# Refining a minibinder against an NFACT RNA-binding domain

The surface covered by this binder ran from the target's N-terminal strands and the acidic turn between them, across a largely hydrophobic face of a neighbouring helix, to a stretch near the C-terminus. The target was a bacterial NFACT RNA binding domain-containing protein, and the binder was a helical miniprotein of 69 residues.

Target sequence: MARRFVSPDGFTVLVGRSAADNDLLTLKLGEPRDAWLHVAAGSGSHVVVRNPEGLERLPRDTLRFAAALAVSYSKARRGGSVTVHVATCADVSKPRGLPPGKVQLRRFSSVQVSPSRED

Starting binder: FLDLAEIYARNGIEALREEVRENFRHIEAARRSGFMSDRSARRGKRQIRRILEEAGVPDPDALIAAVER

Modelled complex:
């Protein structure tokens, strides 16, 4: 079952717990205008931001919150800047033959998440 | 899936407290790592408090204090 969070702007953000959970969240539970986020390189959870009002653009703080979750639940959380893909669930598909958790994006944008150094 | 108000109504105060704790943990981790500003972190915590109030939680400040301990 997906993890759930509330963004600074009050949006529900869902994070998949497994490859199968990611598929369910992204392909079945996600609505077409919900945002979808995932680190650009490597493995990680799918992050879905519920967009019940169908806004064309979600607030910046909400997208940054969701992108931080995508990094936190990924193998790419170390080093410098991490690229996170941002799409809508409408633009995510799963062609036959792809393994659990693997999907295809028709259109996406990218945001950079720059972790601070711990020293 | 259930929002925080539905979790409270369906699963009670203990379940709600755990969901709030996880959310606060992410906010603080994002703030410490620089992903989220202090201002955005404060907004996020205030948003959660507002949701607790609207859902009828008896003492939102006490719940939040327990979570932050």

All structures here were modelled, and every effect on binding came from calculation rather than experiment.

In the starting model, the binder's N-terminal residues and second helix met target Arg4, Phe5 and Val6. The following loop reached target Val113 through Ser116, and the third helix faced target Asp9 and Asp61. Each trial altered the working design, meaning the best one found up to that point.

## Trial 1: L4D

L4D gave a better predicted binder and was kept. In the binder's first helix, Leu4 had rested against target Val6, whereas Asp4 formed a salt bridge with target Arg4. Farther away, binder His26 left target Ala68 and hydrogen-bonded to target Tyr73. An acid beside the arginine may have helped, although the histidine's shift made the cause uncertain.

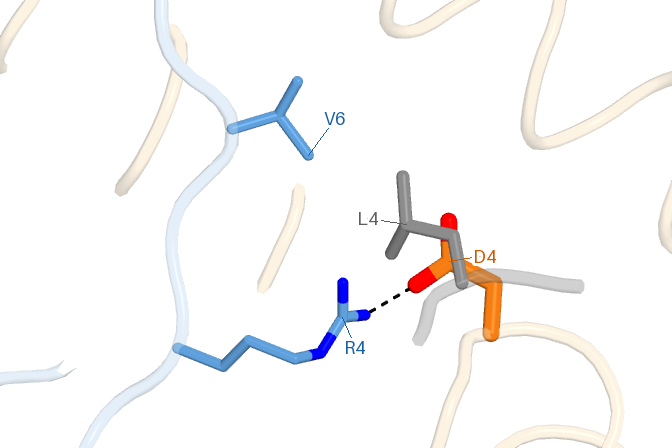
L4D, with the old side chain in gray, the new one in orange, and target Arg4 and Val6 in blue. Here and below, any dashes link polar atoms that lie close in one sampled model; only those that persist from model to model count as bonds in the text.

## Trial 2: H26F

H26F outperformed the working design in silico and was carried forward. His26, on the second helix, had touched target Phe5 and Leu69 while hydrogen-bonding to Tyr73. Phe26 gave up that bond and settled among target Phe5, Phe65, Ala68 and Leu69, a nonpolar patch that probably suited a phenyl ring better than an imidazole.

Binder Asn23 and Gly34 also gained hydrogen bonds to the backbones of target Arg4 and Ser116, respectively, while binder Phe35 lost contact with target Arg64 and Ala68.

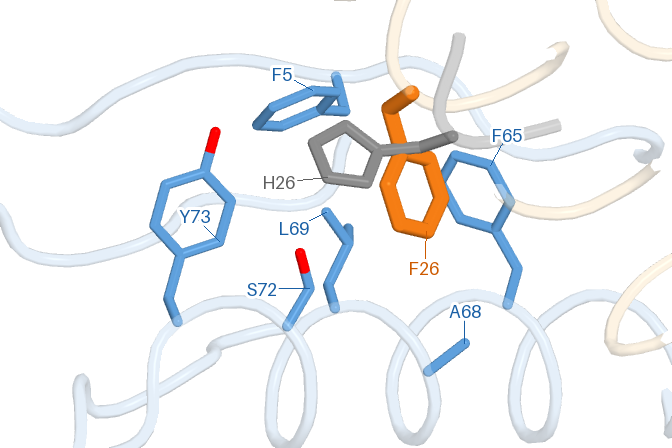
H26F among target Phe5, Phe65, Ala68, Leu69, Ser72 and Tyr73.

## Trial 3: R50Q

R50Q was predicted to be damaging and was discarded. Binder Arg50, on the third helix, had only grazed target Gly10, and glutamine found no stable partner. Several changes appeared elsewhere, including loss of the backbone hydrogen bond between binder Gly34 and target Ser116. The local contacts did not explain the result.

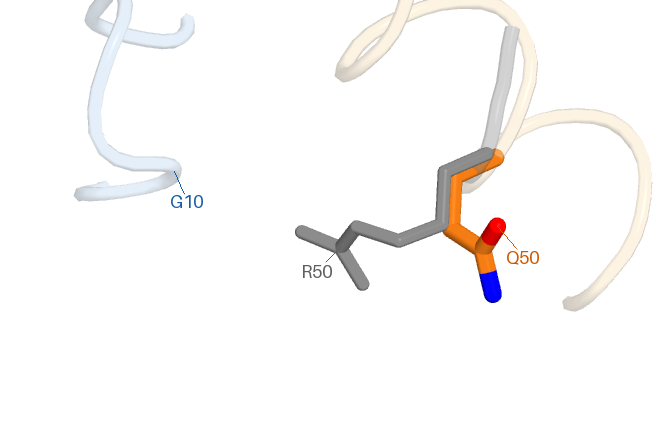
R50Q near target Gly10.

## Trial 4: D4E

D4E was predicted to be tolerated, with no real gain, so Asp4 stayed. The longer glutamate still lay against target Arg4 but lacked the salt bridge. That particular bridge therefore seemed dispensable, at least while a negative charge remained nearby.

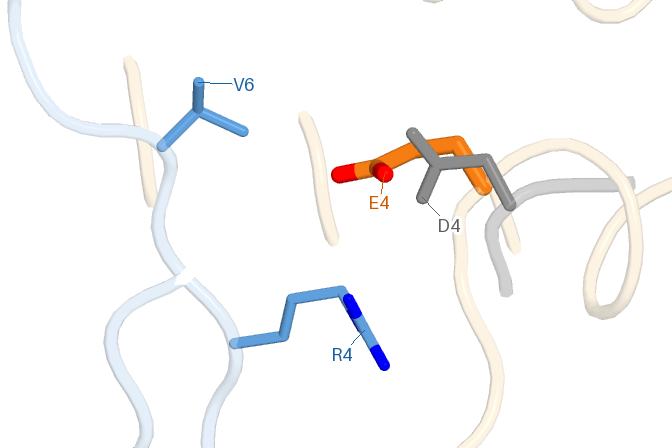
D4E beside target Arg4 and Val6.

## Trial 5: I51L

I51L performed about as well as the working design in silico and was not adopted. From the third helix, either isomer reached target Val6, suggesting that this hydrophobic contact was insensitive to where the side chain branched.

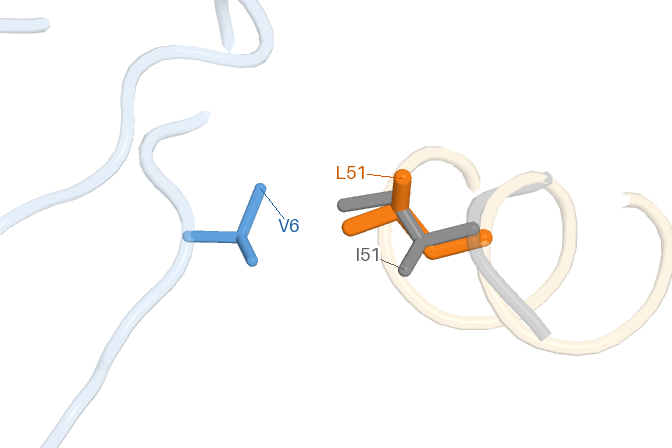
I51L next to target Val6.

## Trial 6: D3P/E19M/E22Q

Together, D3P/E19M/E22Q left predicted binding essentially unchanged, and none was retained. Pro3 lost the aspartate's marginal contact with target Arg4. On the second helix, Met19 only brushed that arginine, with which Glu19 had formed a salt bridge. Gln22 exchanged a salt bridge to target Arg3 for contacts with Arg3 and Phe5 and a hydrogen bond to the Arg4 backbone. Gains may have offset losses, or each may have mattered little.

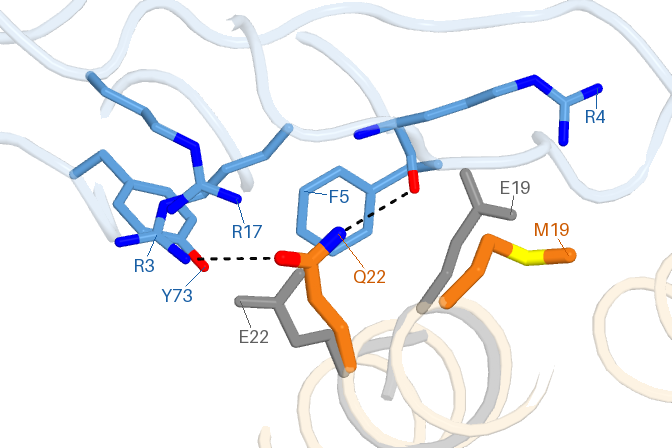
E22Q and E19M with target Arg3, Arg4, Phe5, Arg17 and Tyr73.

## Trial 7: D4L/F35L/A66D

D4L/F35L/A66D was predicted to be advantageous, and this variant became the working design. Binder position 4 reverted to leucine, trading the salt bridge with target Arg4 for its original contact with Val6. In the loop, Phe35 had spanned target Val113, Ser114 and Pro115, while the smaller Leu35 kept only Pro115. Position 66, on the fourth helix, made no lasting target contact as either residue. Binder Phe1 also picked up a contact with target Thr12.

No single replacement could be credited, and the contacts offered no clear explanation. The reversal did show that Asp4, helpful earlier, was not required in this combination.

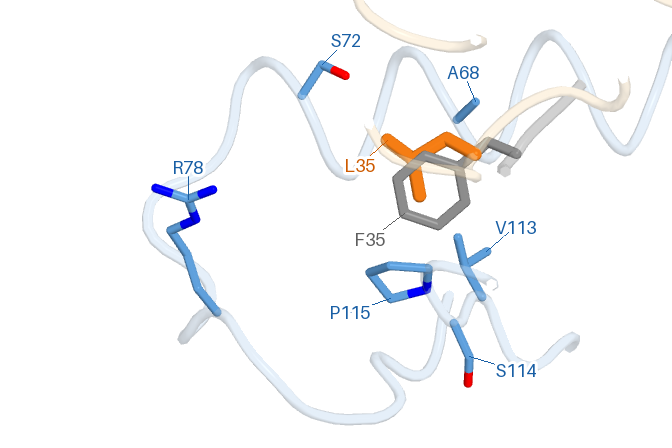
F35L with target Ala68, Ser72, Arg78, Val113, Ser114 and Pro115.

## Trial 8: R32I

R32I was neutral in silico and was set aside. Neither side chain at this second-helix position engaged the target consistently, which probably explained why removing a charge mattered so little.

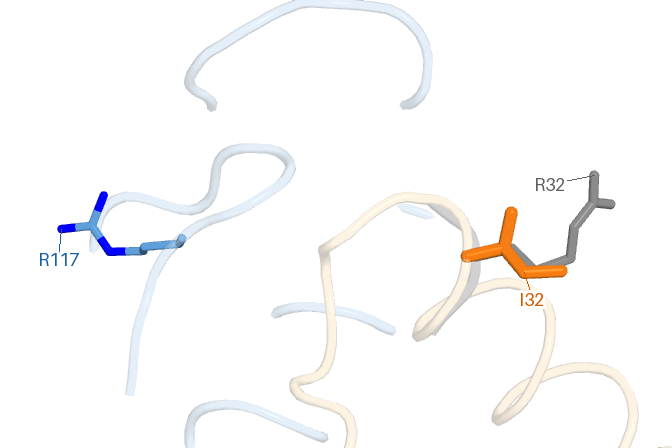
R32I near target Arg117.

## Trial 9: L2E

L2E yielded neither a better nor a poorer predicted binder, and Leu2 remained. Both residues hydrogen-bonded to target Arg4 through their own backbone, an interaction that need not depend on the side chain. Binder Phe1 slipped off target Thr12, and binder Ile48 off target Val6, without evident cost.

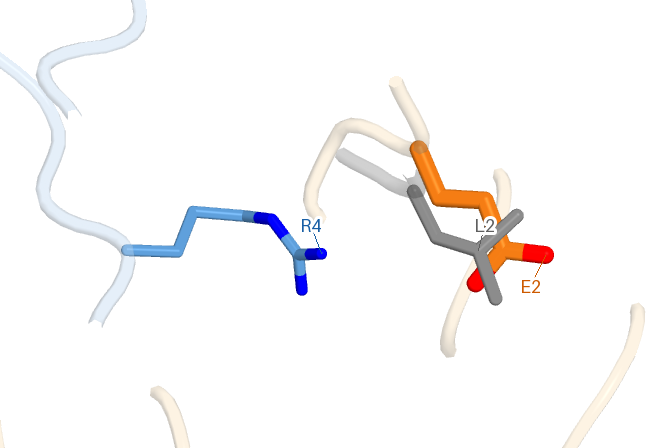
L2E beside target Arg4.

## Trial 10: N23M

N23M produced a far poorer predicted binder and was rejected. From the second helix, Asn23 had hydrogen-bonded to the backbone of target Arg4 and Val6 while leaning on Phe5. An amide can both donate and accept hydrogen bonds, which suits the exposed edge of a strand, and the longer, nonpolar methionine cannot reproduce that pairing. This was the likely cause, although the variant could not be placed reliably on the target.

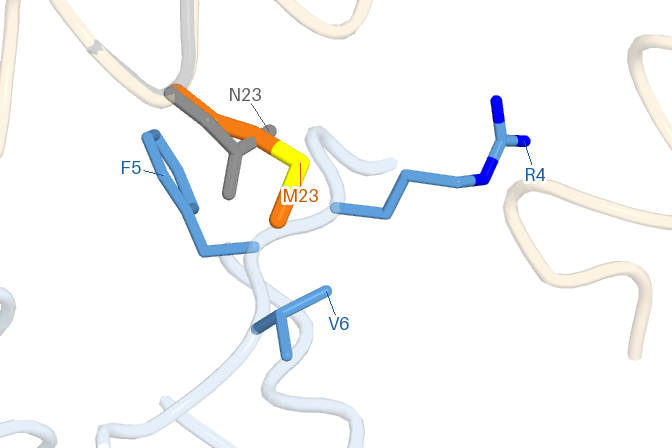
N23M overlaid on the earlier design's pose, with target Arg4, Phe5 and Val6.

## Trial 11: N23D

N23D underperformed severely in silico, so Asn23 stayed. Again, no trustworthy binding geometry emerged. Aspartate has nearly the shape of asparagine, but it lacks the donor group and would bring a negative charge toward a backbone carbonyl. Taken with methionine, it suggested that the target strand needed the amide itself, and that matching its size was insufficient.

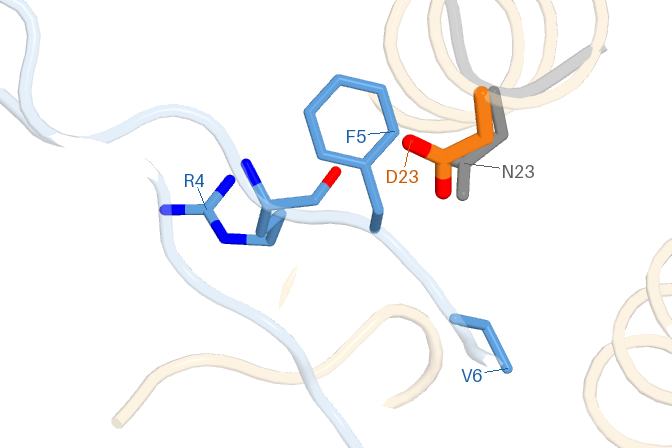
N23D overlaid on the earlier design's pose, with target Arg4, Phe5 and Val6.

## Trial 12: M36S

M36S was predicted to be tolerated but brought no advantage and was not kept. Met36, in the binder's loop, had lain against target Phe65, and serine made no persistent contact. The methionine apparently contributed little, perhaps because binder Phe26 also covered that ring.

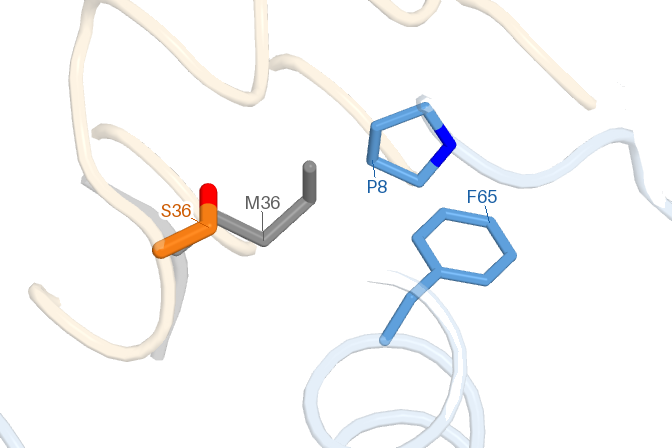
M36S near target Pro8 and Phe65.

## Trial 13: S33A

With S33A, predicted binding stayed about level, and the working design stood. Ser33, at the end of the second helix, had skimmed target Pro115, Ser116 and Arg117, while alanine skimmed only Pro115. The hydroxyl seemed to do little at this rim of the interface.

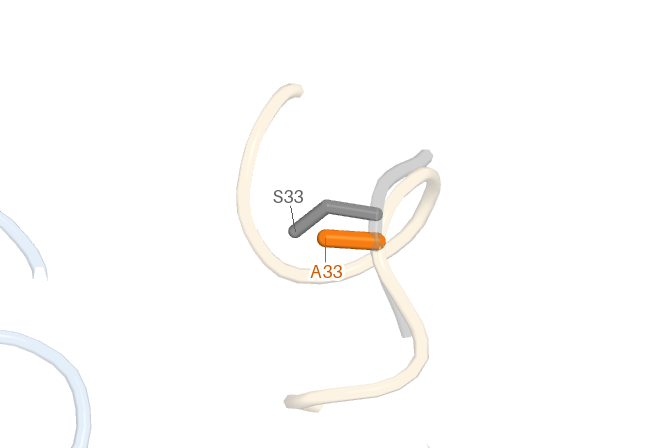
S33A, with no target residue close enough to be drawn.

## Trial 14: F26Q/L35I/Q47R

F26Q/L35I/Q47R made a poorer predicted binder and was dropped. Gln26 stayed against target Phe5, Phe65 and Leu69, lost Ala68, reached Tyr73 and hydrogen-bonded to Ser72. Ile35 moved from target Pro115 to Arg64 and Val113. On the third helix, Arg47 preserved the glutamine's hydrogen bond to the target Pro8 backbone and its contacts with Asp9 and Gly10. Among other shifts, binder Glu19 lost its salt bridge to target Arg4.

Placing a polar amide in the hydrophobic patch was a plausible cost, but this trial could not separate the replacements.

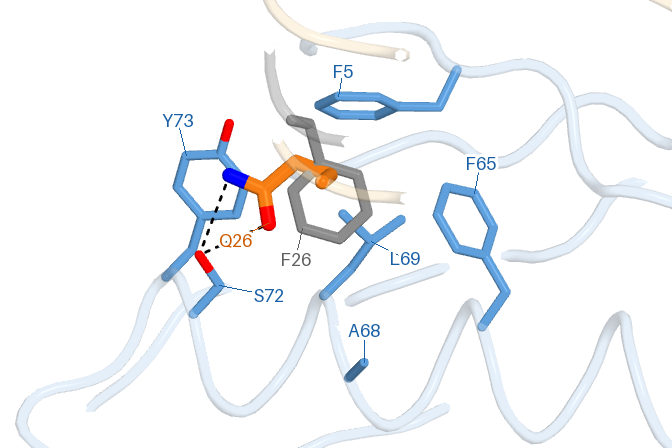
F26Q among target Phe5, Phe65, Ala68, Leu69, Ser72 and Tyr73.

## Trial 15: Q47R

Q47R alone roughly matched the working design in silico and was not carried forward. Arginine remained against target Asp9 and Gly10, though this time without the hydrogen bond to Pro8. The previous setback therefore probably arose from F26Q, L35I or the combination.

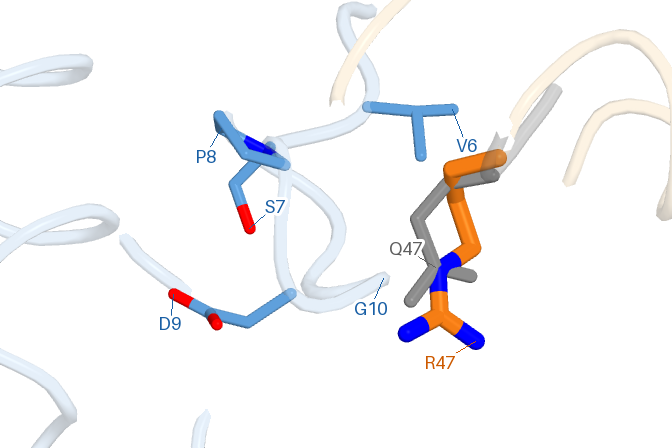
Q47R alongside target Val6, Ser7, Pro8, Asp9 and Gly10.

## Trial 16: D3N/L35F/R43E

D3N/L35F/R43E was predicted to be damaging, leaving the working design as it was. Binder position 3 remained peripheral, and Phe35 recovered its contacts with target Val113 and Ser114. On the third helix, Arg43 had formed salt bridges with target Asp9 and Asp61, whereas Glu43 kept only the contact with Pro8. Binder Ser40 also lost its hydrogen bond to target Asp61.

Repulsion between the new glutamate and the target's aspartates was a reasonable explanation. However, R43E was never tested alone, and L35F undid part of an earlier favorable combination.

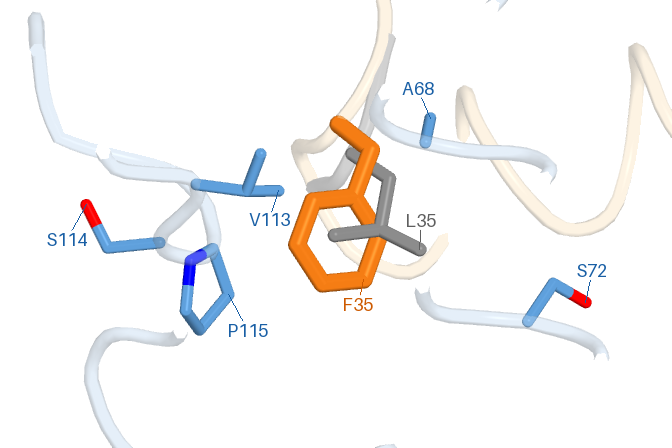
L35F with target Ala68, Ser72, Val113, Ser114 and Pro115.

## The final design: H26F/F35L/A66D

The best design overall came from trial 7. It was a far better predicted binder than the start, with a confidently modelled interface. Because position 4 had returned to leucine, its net replacements were H26F/F35L/A66D.

Final binder: FLDLAEIYARNGIEALREEVRENFRFIEAARRSGLMSDRSARRGKRQIRRILEEAGVPDPDALIADVER

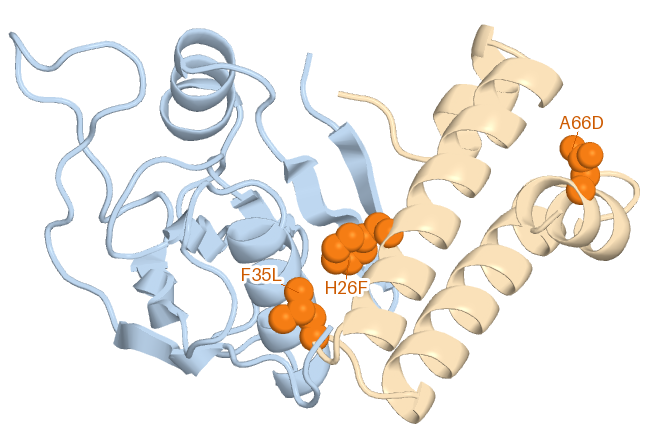
The final complex, with the target in pale blue, the binder in pale orange, and the side chains changed by H26F/F35L/A66D as orange spheres.

## What this target wanted from a binder

Above all, the predictions favored asparagine at binder position 23, paired with the backbone of target Arg4 and Val6. They also favored phenylalanine at 26, against target Phe5, Phe65, Ala68 and Leu69. With less certainty, they supported binder Arg43 facing target Asp9 and Asp61, assisted by Ser40, and leucine at 35 beside target Pro115. Leu35 and Asp66 were favored only as part of a combination.

Aliphatic side chains at binder positions 4, 48 and 51 surrounded target Val6 in the final model, although position 4 also accepted an acid facing target Arg4. Binder positions 2, 32, 33, 36 and 47 tolerated the replacements tried. The predictions argued most strongly against losing the amide at 23, plainly against exchanging binder Arg50 for glutamine, and more tentatively against a polar residue at 26 or an acid at 43.